Our target is the protein with UniProt accession Q56419.

Here is its sequence: MEGRTLEEVQEEVFKRHGVLVPKKELEDLAKALEEAGLLLTEKVEARLKEEEEKLKRERPMRLAGLSYPEGEREARAFLEAFRASYPGEGEEARVLLMPHLEPSRVPEVYGAALAALEKTPPPERIYLVGVAHRPLKEKAAALPVPFQTPFGPALPDLPALQALDALLPFELFNTPLAFREEHSLELPLFFLKGRFPEARVLPLLVARRSPELGEALKVVLRDFPGLLVLAVDLSHVGPRFGDTPLTRTLAEEARRRDLGFLERLAEGEPEAALAFLGANPTRIDGVEVVASLLPLLRERKGKVLAHRLDLEAPTLSAVGAGTLVL

And here is the starting binder: GDLIERLEELAEEVIRYLKEHGEEELAREIEEQIKDIIEALKSGDTESAIEILTELAETIARVLHRLGAPEELVQKVAWLIYDVARALGMSPEQFYEIAKRFARAIER

Predicted starting complex, target first:
Amino acid sequence: MEGRTLEEVQEEVFKRHGVLVPKKELEDLAKALEEAGLLLTEKVEARLKEEEEKLKRERPMRLAGLSYPEGEREARAFLEAFRASYPGEGEEARVLLMPHLEPSRVPEVYGAALAALEKTPPPERIYLVGVAHRPLKEKAAALPVPFQTPFGPALPDLPALQALDALLPFELFNTPLAFREEHSLELPLFFLKGRFPEARVLPLLVARRSPELGEALKVVLRDFPGLLVLAVDLSHVGPRFGDTPLTRTLAEEARRRDLGFLERLAEGEPEAALAFLGANPTRIDGVEVVASLLPLLRERKGKVLAHRLDLEAPTLSAVGAGTLVL
Amino acid sequence: GDLIERLEELAEEVIRYLKEHGEEELAREIEEQIKDIIEALKSGDTESAIEILTELAETIARVLHRLGAPEELVQKVAWLIYDVARALGMSPEQFYEIAKRFARAIER
Repeated sequence: MEGRTLEEVQEEVFKRHGVLVPKKELEDLAKALEEAGLLLTEKVEARLKEEEEKLKRERPMRLAGLSYPEGEREARAFLEAFRASYPGEGEEARVLLMPHLEPSRVPEVYGAALAALEKTPPPERIYLVGVAHRPLKEKAAALPVPFQTPFGPALPDLPALQALDALLPFELFNTPLAFREEHSLELPLFFLKGRFPEARVLPLLVARRSPELGEALKVVLRDFPGLLVLAVDLSHVGPRFGDTPLTRTLAEEARRRDLGFLERLAEGEPEAALAFLGANPTRIDGVEVVASLLPLLRERKGKVLAHRLDLEAPTLSAVGAGTLVL
Repeated sequence: GDLIERLEELAEEVIRYLKEHGEEELAREIEEQIKDIIEALKSGDTESAIEILTELAETIARVLHRLGAPEELVQKVAWLIYDVARALGMSPEQFYEIAKRFARAIER
């Protein structure tokens, strides 16, 4: 309908169907559609403003009853089952890399994260850095409000968030709606809050590489010590992600790529880890997070605790997930 | 535009709480400091306003901690101080210092 006059539409209908629709009827129809579209737009905009105002006060659970249990008792049992799926021992983490993929798909990878948290002294605060799946106004954002969990609200560390904002060349509190459905924070937070119920949280999203964020966080972490969590997935391969259908060879290649990346991070060589991926056309979900946080990852050695390349059989695709302590 | 309005809101919230808890002398001292900030702003002396705010932020945090102020009030005060600091156009270092002093004065 765009780009055509009513006369052109009238002519097209006549050519195709042998019926001459009066111009007035076409004009009436166009006006009714326009009015309906305007009313729908106003309703959507009003709802979005209402949701944005709610998000300035709290972030409600979106995945309770879907990805994890809604009730606290059931949620604790869920954590225990996930820990049991990883038979190994963890190691103390100053930095933890963990997935945000659906937990039931990679239970031992989340179990490895829980094992690491068992060895980690309860932090005063957790810097939870996820991947923005919706556009942000800036390279990074935070939402300085309580995030609801089955274990109670995860309270924001407001002074640390304000200190971080002070050091950035942009306003950190910039896109509340991007947090509304952001599972890269909600899913890891369930596990983190369940293990560290007293820790405050700095819920951060990265949309694009921000060296400024890493430099600012290095300063803030010095004055506001805590656990740094990179909530990222690894390789995305197959048709769902614009690649050829997954084969056994491509899956083995993706697994080697994920492990090569994690191992270089574990050696304290984050630039080498990124360079290792540089010629790879397949994206790793967390590349922008790692690239932003280089000052916090350099020379910090650690260990890869777990990895899985999770097969999505219906789409002939896969997503990698790993647990790394530094 | 509403920098003075936010300063008056900060004063109102803190002073009300202090008076409710028998700290009338301290409430008066804080009220005077906020008035000093407002007067400095009216005279175009942003530098003095920043200095007073920096000391005031730490003082308010310390007092709220001592009195066991509810978290909701502490958060509200932290946001008011943040809004004032942003509107004053403080340097990154000045702004960071306020946030750090406030945080160190508030214990859990």

Nothing is measured in a lab here: every structure, and the verdict on every mutation, is a computer prediction.

## Step 1: F95I and I98M

We begin with F95I and I98M, both in the binder's fifth helix. The verdict on predicted affinity is up, by a wide margin.

Binder Phe95 rests against target Ala166, and the smaller, branched isoleucine keeps that contact. Position 98 has no lasting contact with the target before or after. Elsewhere, binder Glu71 settles against target Leu155, and binder Arg86 gains a salt bridge to target Glu171. Meanwhile binder Tyr82 leaves target Phe173, and binder Arg104 loses its salt bridge to target Asp223.

Perhaps the reshaped hydrophobic side chains let the helices seat better, but we can't divide the credit between them. Both enter the parent sequence, the running best against which each new step is compared.

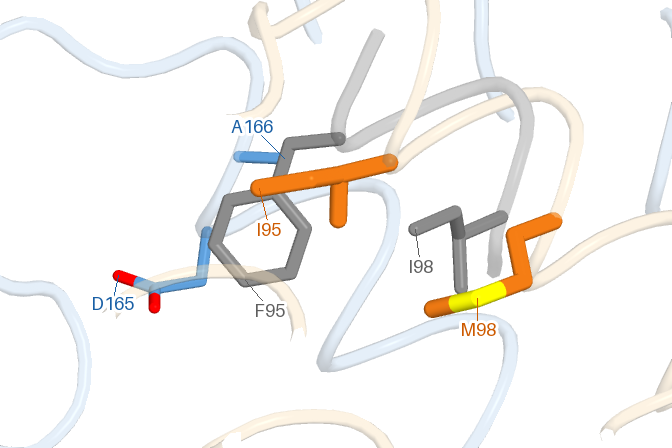
Here are F95I and I98M with target Asp165 and Ala166, the old side chains in gray, the new in orange and the target's residues in blue. Each close-up shows one of several predicted models, with close polar atoms joined by dashes; only those that persist from model to model count as bonds in the text.

## Step 2: M98F

Now we put an aromatic ring at binder position 98. Predicted binding with M98F worsens sharply.

Neither methionine nor phenylalanine steadily touches the target, and the new contact between binder Ala99 and target Gln162 doesn't explain the drop. A plausible reading is that the rigid ring fits poorly within the binder, where a flexible methionine can adapt. We keep Met98.

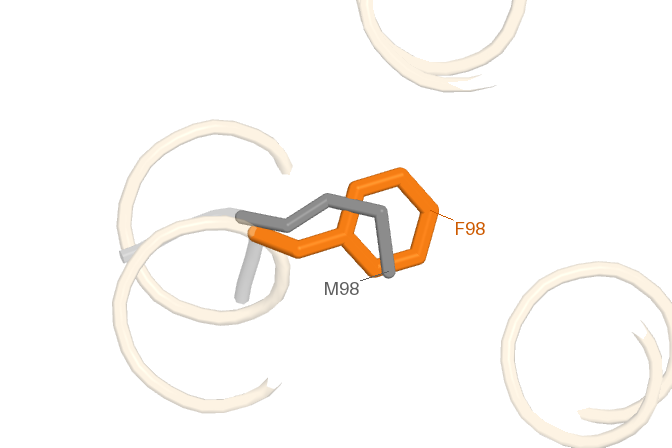
This is M98F, with no target residue near enough to draw.

## Step 3: D83Y and M98I

If we make D83Y in the fourth helix, along with the reversal M98I, binding is predicted to be comparable to that of the parent sequence.

Neither position engages the target, so trading an acid for an aromatic ring at 83 adds nothing directly. Binder Ala99 now meets target Pro159, binder Glu107 meets target Arg200, and binder Arg104 recovers its salt bridge to target Asp223. Notice that added contacts need not mean a better design. The parent sequence stays as it is.

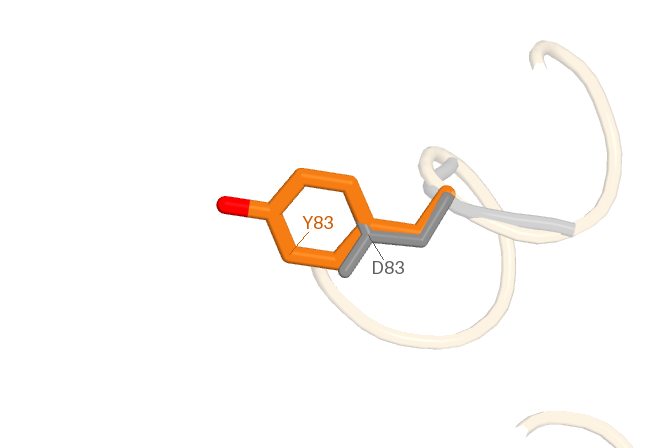
Here we see D83Y, with no target residue within drawing range.

## Step 4: V74I and M98I

Next we pair M98I with V74I, in the fourth helix. Within the binder, these changes slightly increase predicted affinity for the target.

Both positions lack steady target contacts before and after, so the contacts offer no explanation. Isoleucine is a carbon larger than valine and might fill space within the binder better, though V74I isn't tested alone. We carry both forward. Position 98 is now back to its original isoleucine, which suggests that methionine isn't essential to the earlier gain.

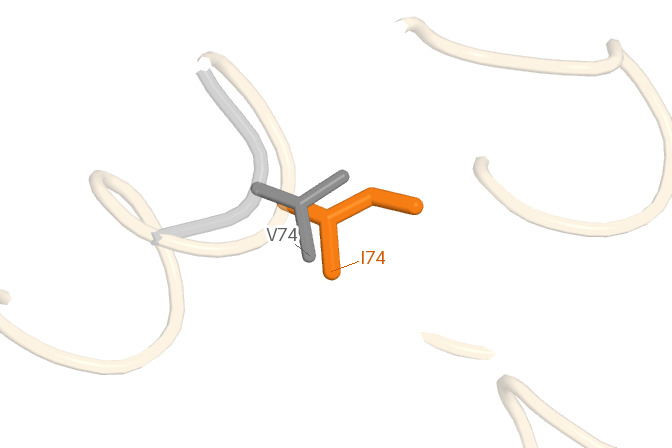
This view shows V74I, with no target residue close enough to appear.

## Step 5: A69W, E72R and I74V

Here we combine A69W, in a binder loop, with E72R and I74V in the fourth helix. For the binder in complex with the target, this variant is predicted to be strongly affinity-reducing.

None of these residues, old or new, holds a contact with the target, so the cause is unclear. A bulky tryptophan might strain the loop, or the charge reversal might disturb the helix, and we also undo part of the previous step. We can't single out a culprit, and we keep none of them.

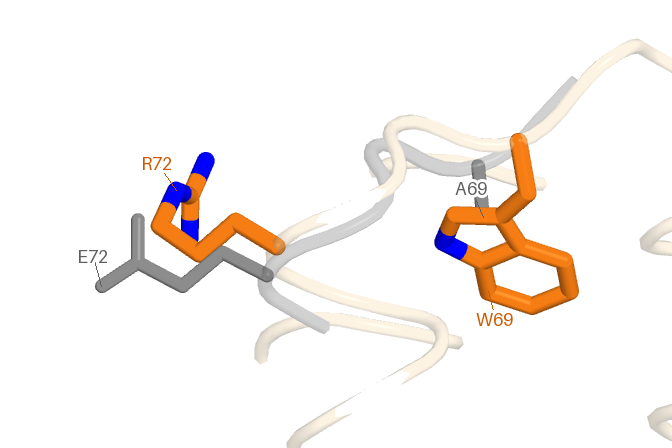
These are A69W and E72R, with no target residue near enough to show.

## Step 6: Y82F

Now we remove just a hydroxyl group from the binder's fourth helix. The Y82F variant's engagement with the target is predicted to fade.

Binder Tyr82 lies against target Gln162 and Asp165, hydrogen bonding to the Gln162 backbone and to Asp165. Phenylalanine touches target Pro159 and Gln162 but makes neither bond. The neighbors shift too: binder Ala78 loses its hold on target Leu158 and Gln162, and binder Arg86 loses its salt bridge to target Glu171.

New hydrogen bonds, from binder Gln75 to the target's Pro156 backbone and from binder Arg86 to target Gln162, apparently don't compensate. The hydroxyl seems to anchor this polar patch, and we keep the tyrosine.

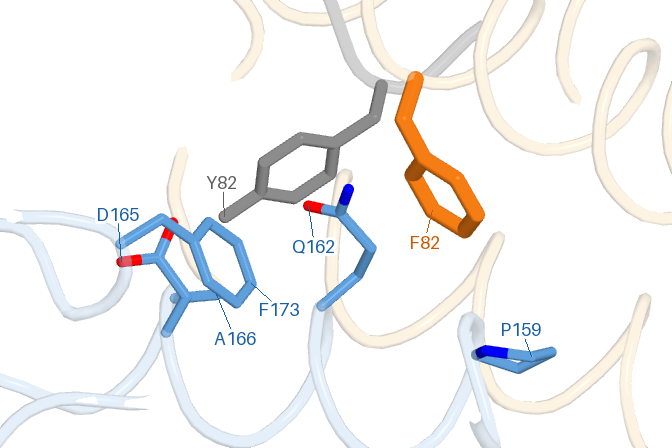
Here is Y82F among target Pro159, Gln162, Asp165, Ala166 and Phe173.

## Step 7: A99S and A103S

Let's add hydroxyls to the fifth helix, with A99S and A103S. The verdict on predicted affinity is flat.

Binder Ser99 keeps alanine's contact with target Ala163 and also reaches target Pro159. Binder Ser103 sits against target Pro159 and Phe224, just as alanine does, and binder Phe102 now touches that proline too. Serine seems small enough for this largely nonpolar surface, but it finds no hydrogen bond to the target. The pair isn't adopted.

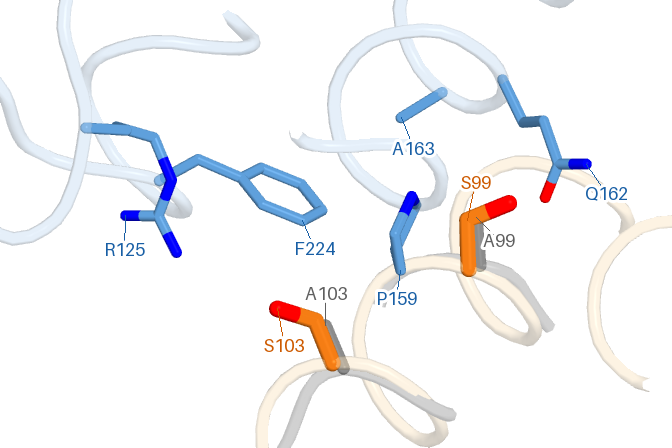
We see A99S and A103S with target Arg125, Pro159, Gln162, Ala163 and Phe224.

## Step 8: I74V and I106R

With I74V in the fourth helix and I106R in the fifth, predicted binding holds.

Binder position 74 still makes no steady target contact. Binder Arg106, unlike the isoleucine it replaces, reaches target Pro159, but it also brings its positive charge close to target Arg200. Packing and repulsion may cancel. The result also hints that I74V alone doesn't account for the large loss in step 5. We leave the parent sequence unchanged.

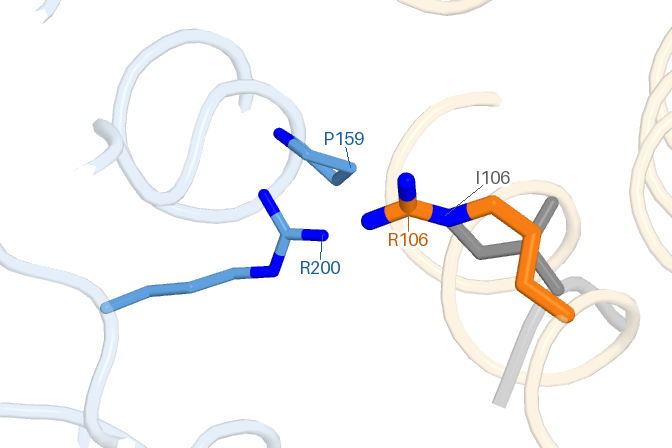
This is I106R beside target Pro159 and Arg200.

## Step 9: I74V and Y82M

If I74V is made together with Y82M, binding to the target is expected to be far poorer.

Binder Met82 still touches target Gln162, but tyrosine's hydrogen bonds and its packing against target Asp165 are gone. As with phenylalanine, binder Ala78 lets go of target Leu158 and Gln162, and binder Arg86 parts from target Glu171. Binder Gln75, Trp79 and Glu107 pick up contacts with target Pro156, Gln162 and Glu124, respectively, without rescuing the design.

Losing the ring as well as the hydroxyl may explain the steeper fall, although I74V could contribute. We discard both mutations.

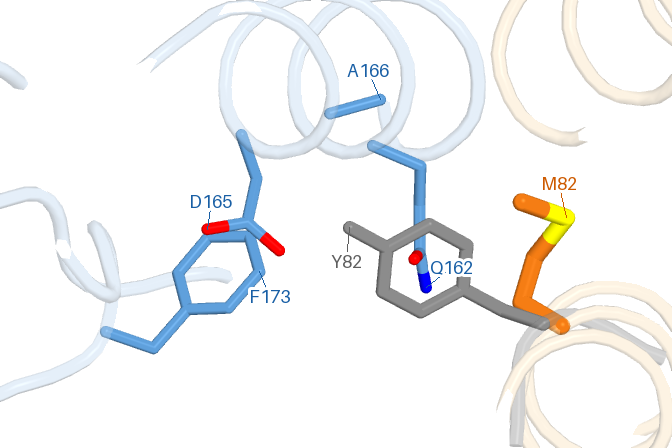
Here is Y82M with target Gln162, Asp165, Ala166 and Phe173.

## Step 10: A78S and A103S

We now pair A78S, in the fourth helix, with A103S. Within the binder, these mutations raise predicted affinity slightly.

Binder Ala78 leans on target Leu158 and hydrogen bonds through its own backbone to target Gln162. Serine gives up the leucine contact and bonds to Gln162 through its side chain instead. Binder Ser103 keeps the existing contacts with target Pro159 and Phe224.

A hydroxyl suits glutamine's amide, so position 78 is a tempting explanation, but neither mutation is tested alone. Both join the parent sequence.

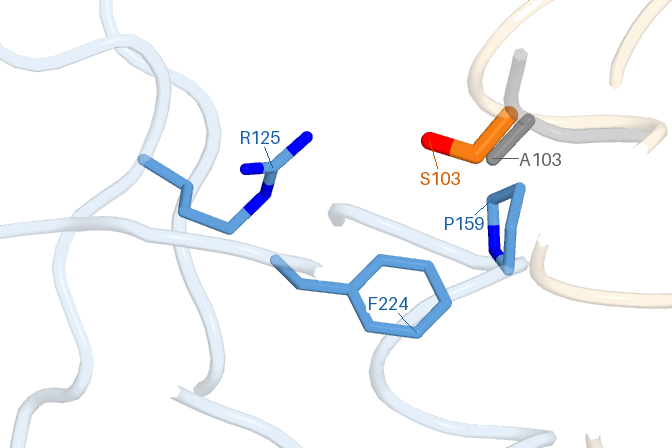
This view shows A103S with target Arg125, Pro159 and Phe224.

## Step 11: A87R

Next, A87R puts a long, positive side chain on the fourth helix. For the binder in complex with the target, this is predicted to be an affinity-neutral change.

Neither alanine nor arginine finds a steady partner on the target, so the charge presumably has little to act on. Binder Glu107 comes to rest against target Glu124, to no evident benefit. We keep Ala87.

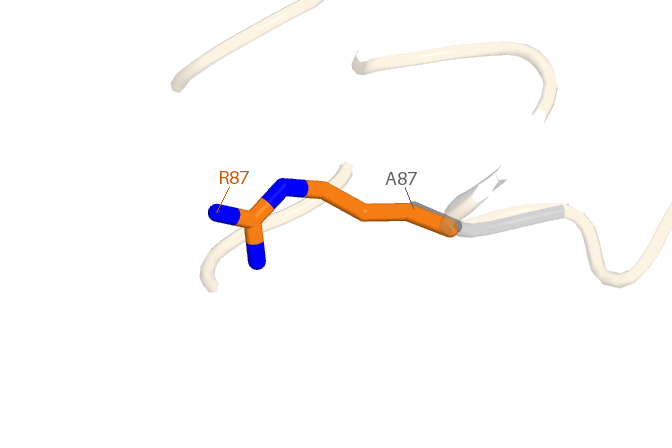
Here we see A87R, with no target residue close enough to include.

## Step 12: A99S and R108K

We return to A99S, now with R108K at the binder's tail. This variant's engagement with the target is expected to remain steady.

Binder position 99 touches target Pro159 and Ala163 as either alanine or serine, while position 108 stays positive and unengaged. Binder Phe102 gains a contact with target Pro159, and binder Glu107 with target Arg200. Again serine seems merely tolerated at 99, and neither mutation goes forward.

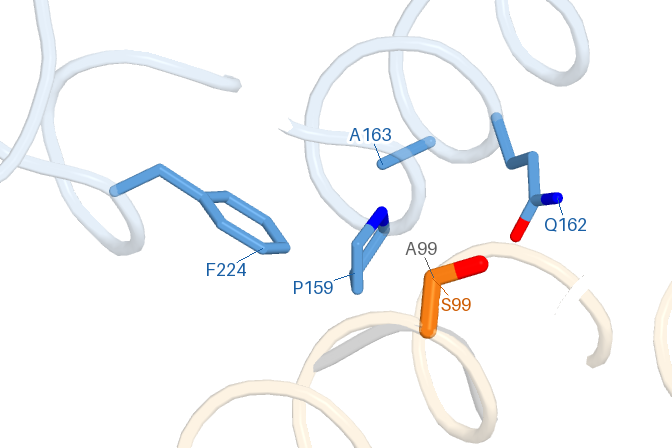
This is A99S with target Pro159, Gln162, Ala163 and Phe224.

## Step 13: E97D, A99S and E107S

Now we make E97D, A99S and E107S, all in the fifth helix. Predicted affinity comes out level.

Binder position 97 has no steady partner either way, and Ser99 keeps alanine's contacts. Binder Glu107 has mixed surroundings: it forms a salt bridge with target Arg125 but sits near the negative target residues Glu124 and Asp157. Serine sheds both attraction and repulsion and hydrogen bonds to Glu124, which may be an even trade. The parent sequence stands.

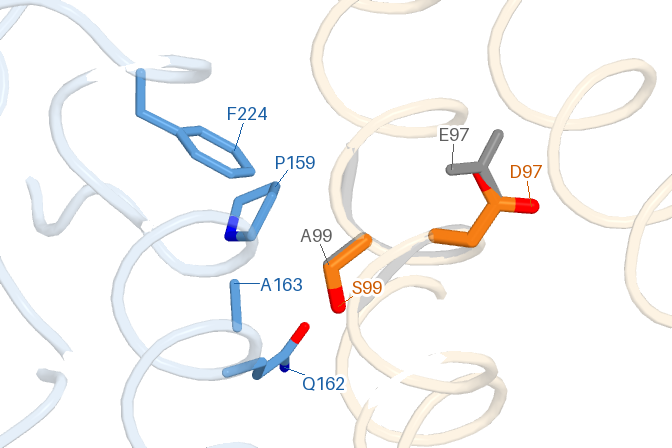
Here are A99S and E97D with target Pro159, Gln162, Ala163 and Phe224.

## Step 14: E93R

Here we reverse a charge on the fifth helix. Predicted binding with E93R is about the same.

Binder position 93 makes no lasting target contact with either charge. Binder Arg104 swaps its salt bridge with target Asp223 for a hydrogen bond to that residue's backbone, binder Lys100 leaves target Phe224, and binder Glu107 moves away from target Asp157. These shifts seem to add up to little, and we keep Glu93.

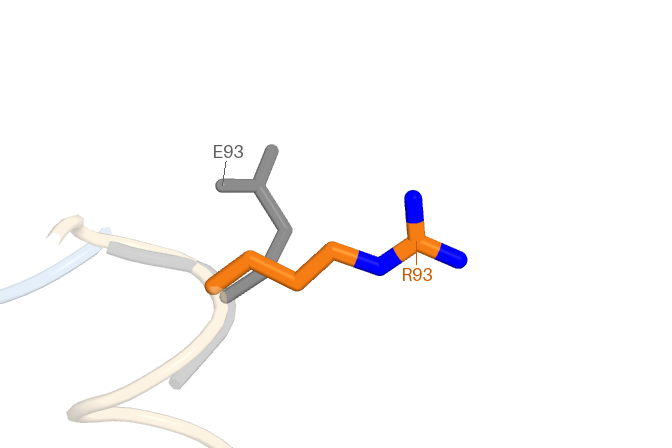
This is E93R, with no target residue near enough to be drawn.

## What this target wants

Our best design comes from step 10. It differs from the start by V74I, A78S, F95I and A103S, its predicted binding is far better, and its interface is modelled with confidence.

Here is its sequence: GDLIERLEELAEEVIRYLKEHGEEELAREIEEQIKDIIEALKSGDTESAIEILTELAETIARVLHRLGAPEELIQKVSWLIYDVARALGMSPEQIYEIAKRFSRAIER

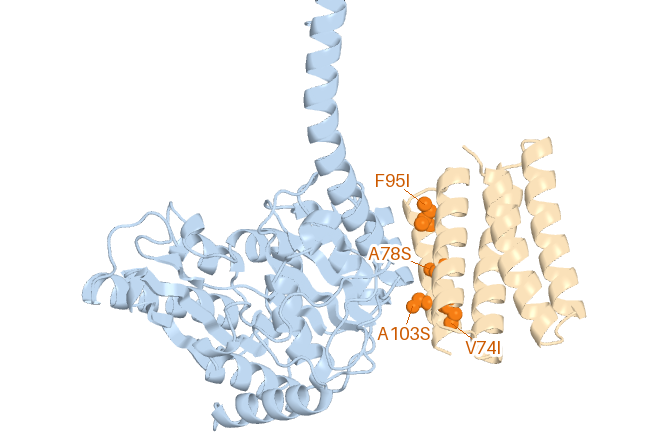
The whole final complex shows the target in pale blue and the binder in pale orange, with side chains that differ from the start as orange spheres.

The predictions favor an interface carried by the binder's fourth and fifth helices. On the fourth, the clearest preference is for Tyr82, whose ring and hydroxyl engage target Gln162 and Asp165. Nearby, the small, polar binder Ser78 bonds to Gln162, and the positive binder Arg86 pairs with target Asp165 and Glu171. The aromatic binder Trp79 covers target Pro144, Leu158 and Phe173.

On the fifth helix, they favor a design with the branched, hydrophobic Ile95 against target Ala166, and accept alanine or serine at binder positions 99 and 103, around target Pro159. Binder Tyr96 lies in a largely hydrophobic patch and hydrogen bonds to the target's Val219 backbone and Asp223, an acid that binder Lys100 and Arg104 also contact. Binder positions 79, 86, 96, 100 and 104 are never varied, so their importance is inferred from contacts alone.

Finally, the predictions argue against removing the hydrogen bonds of binder Tyr82, putting phenylalanine at 98, or combining A69W, E72R and I74V. Those last two cases remind us that residues with no steady target contact can still cost a great deal of predicted affinity.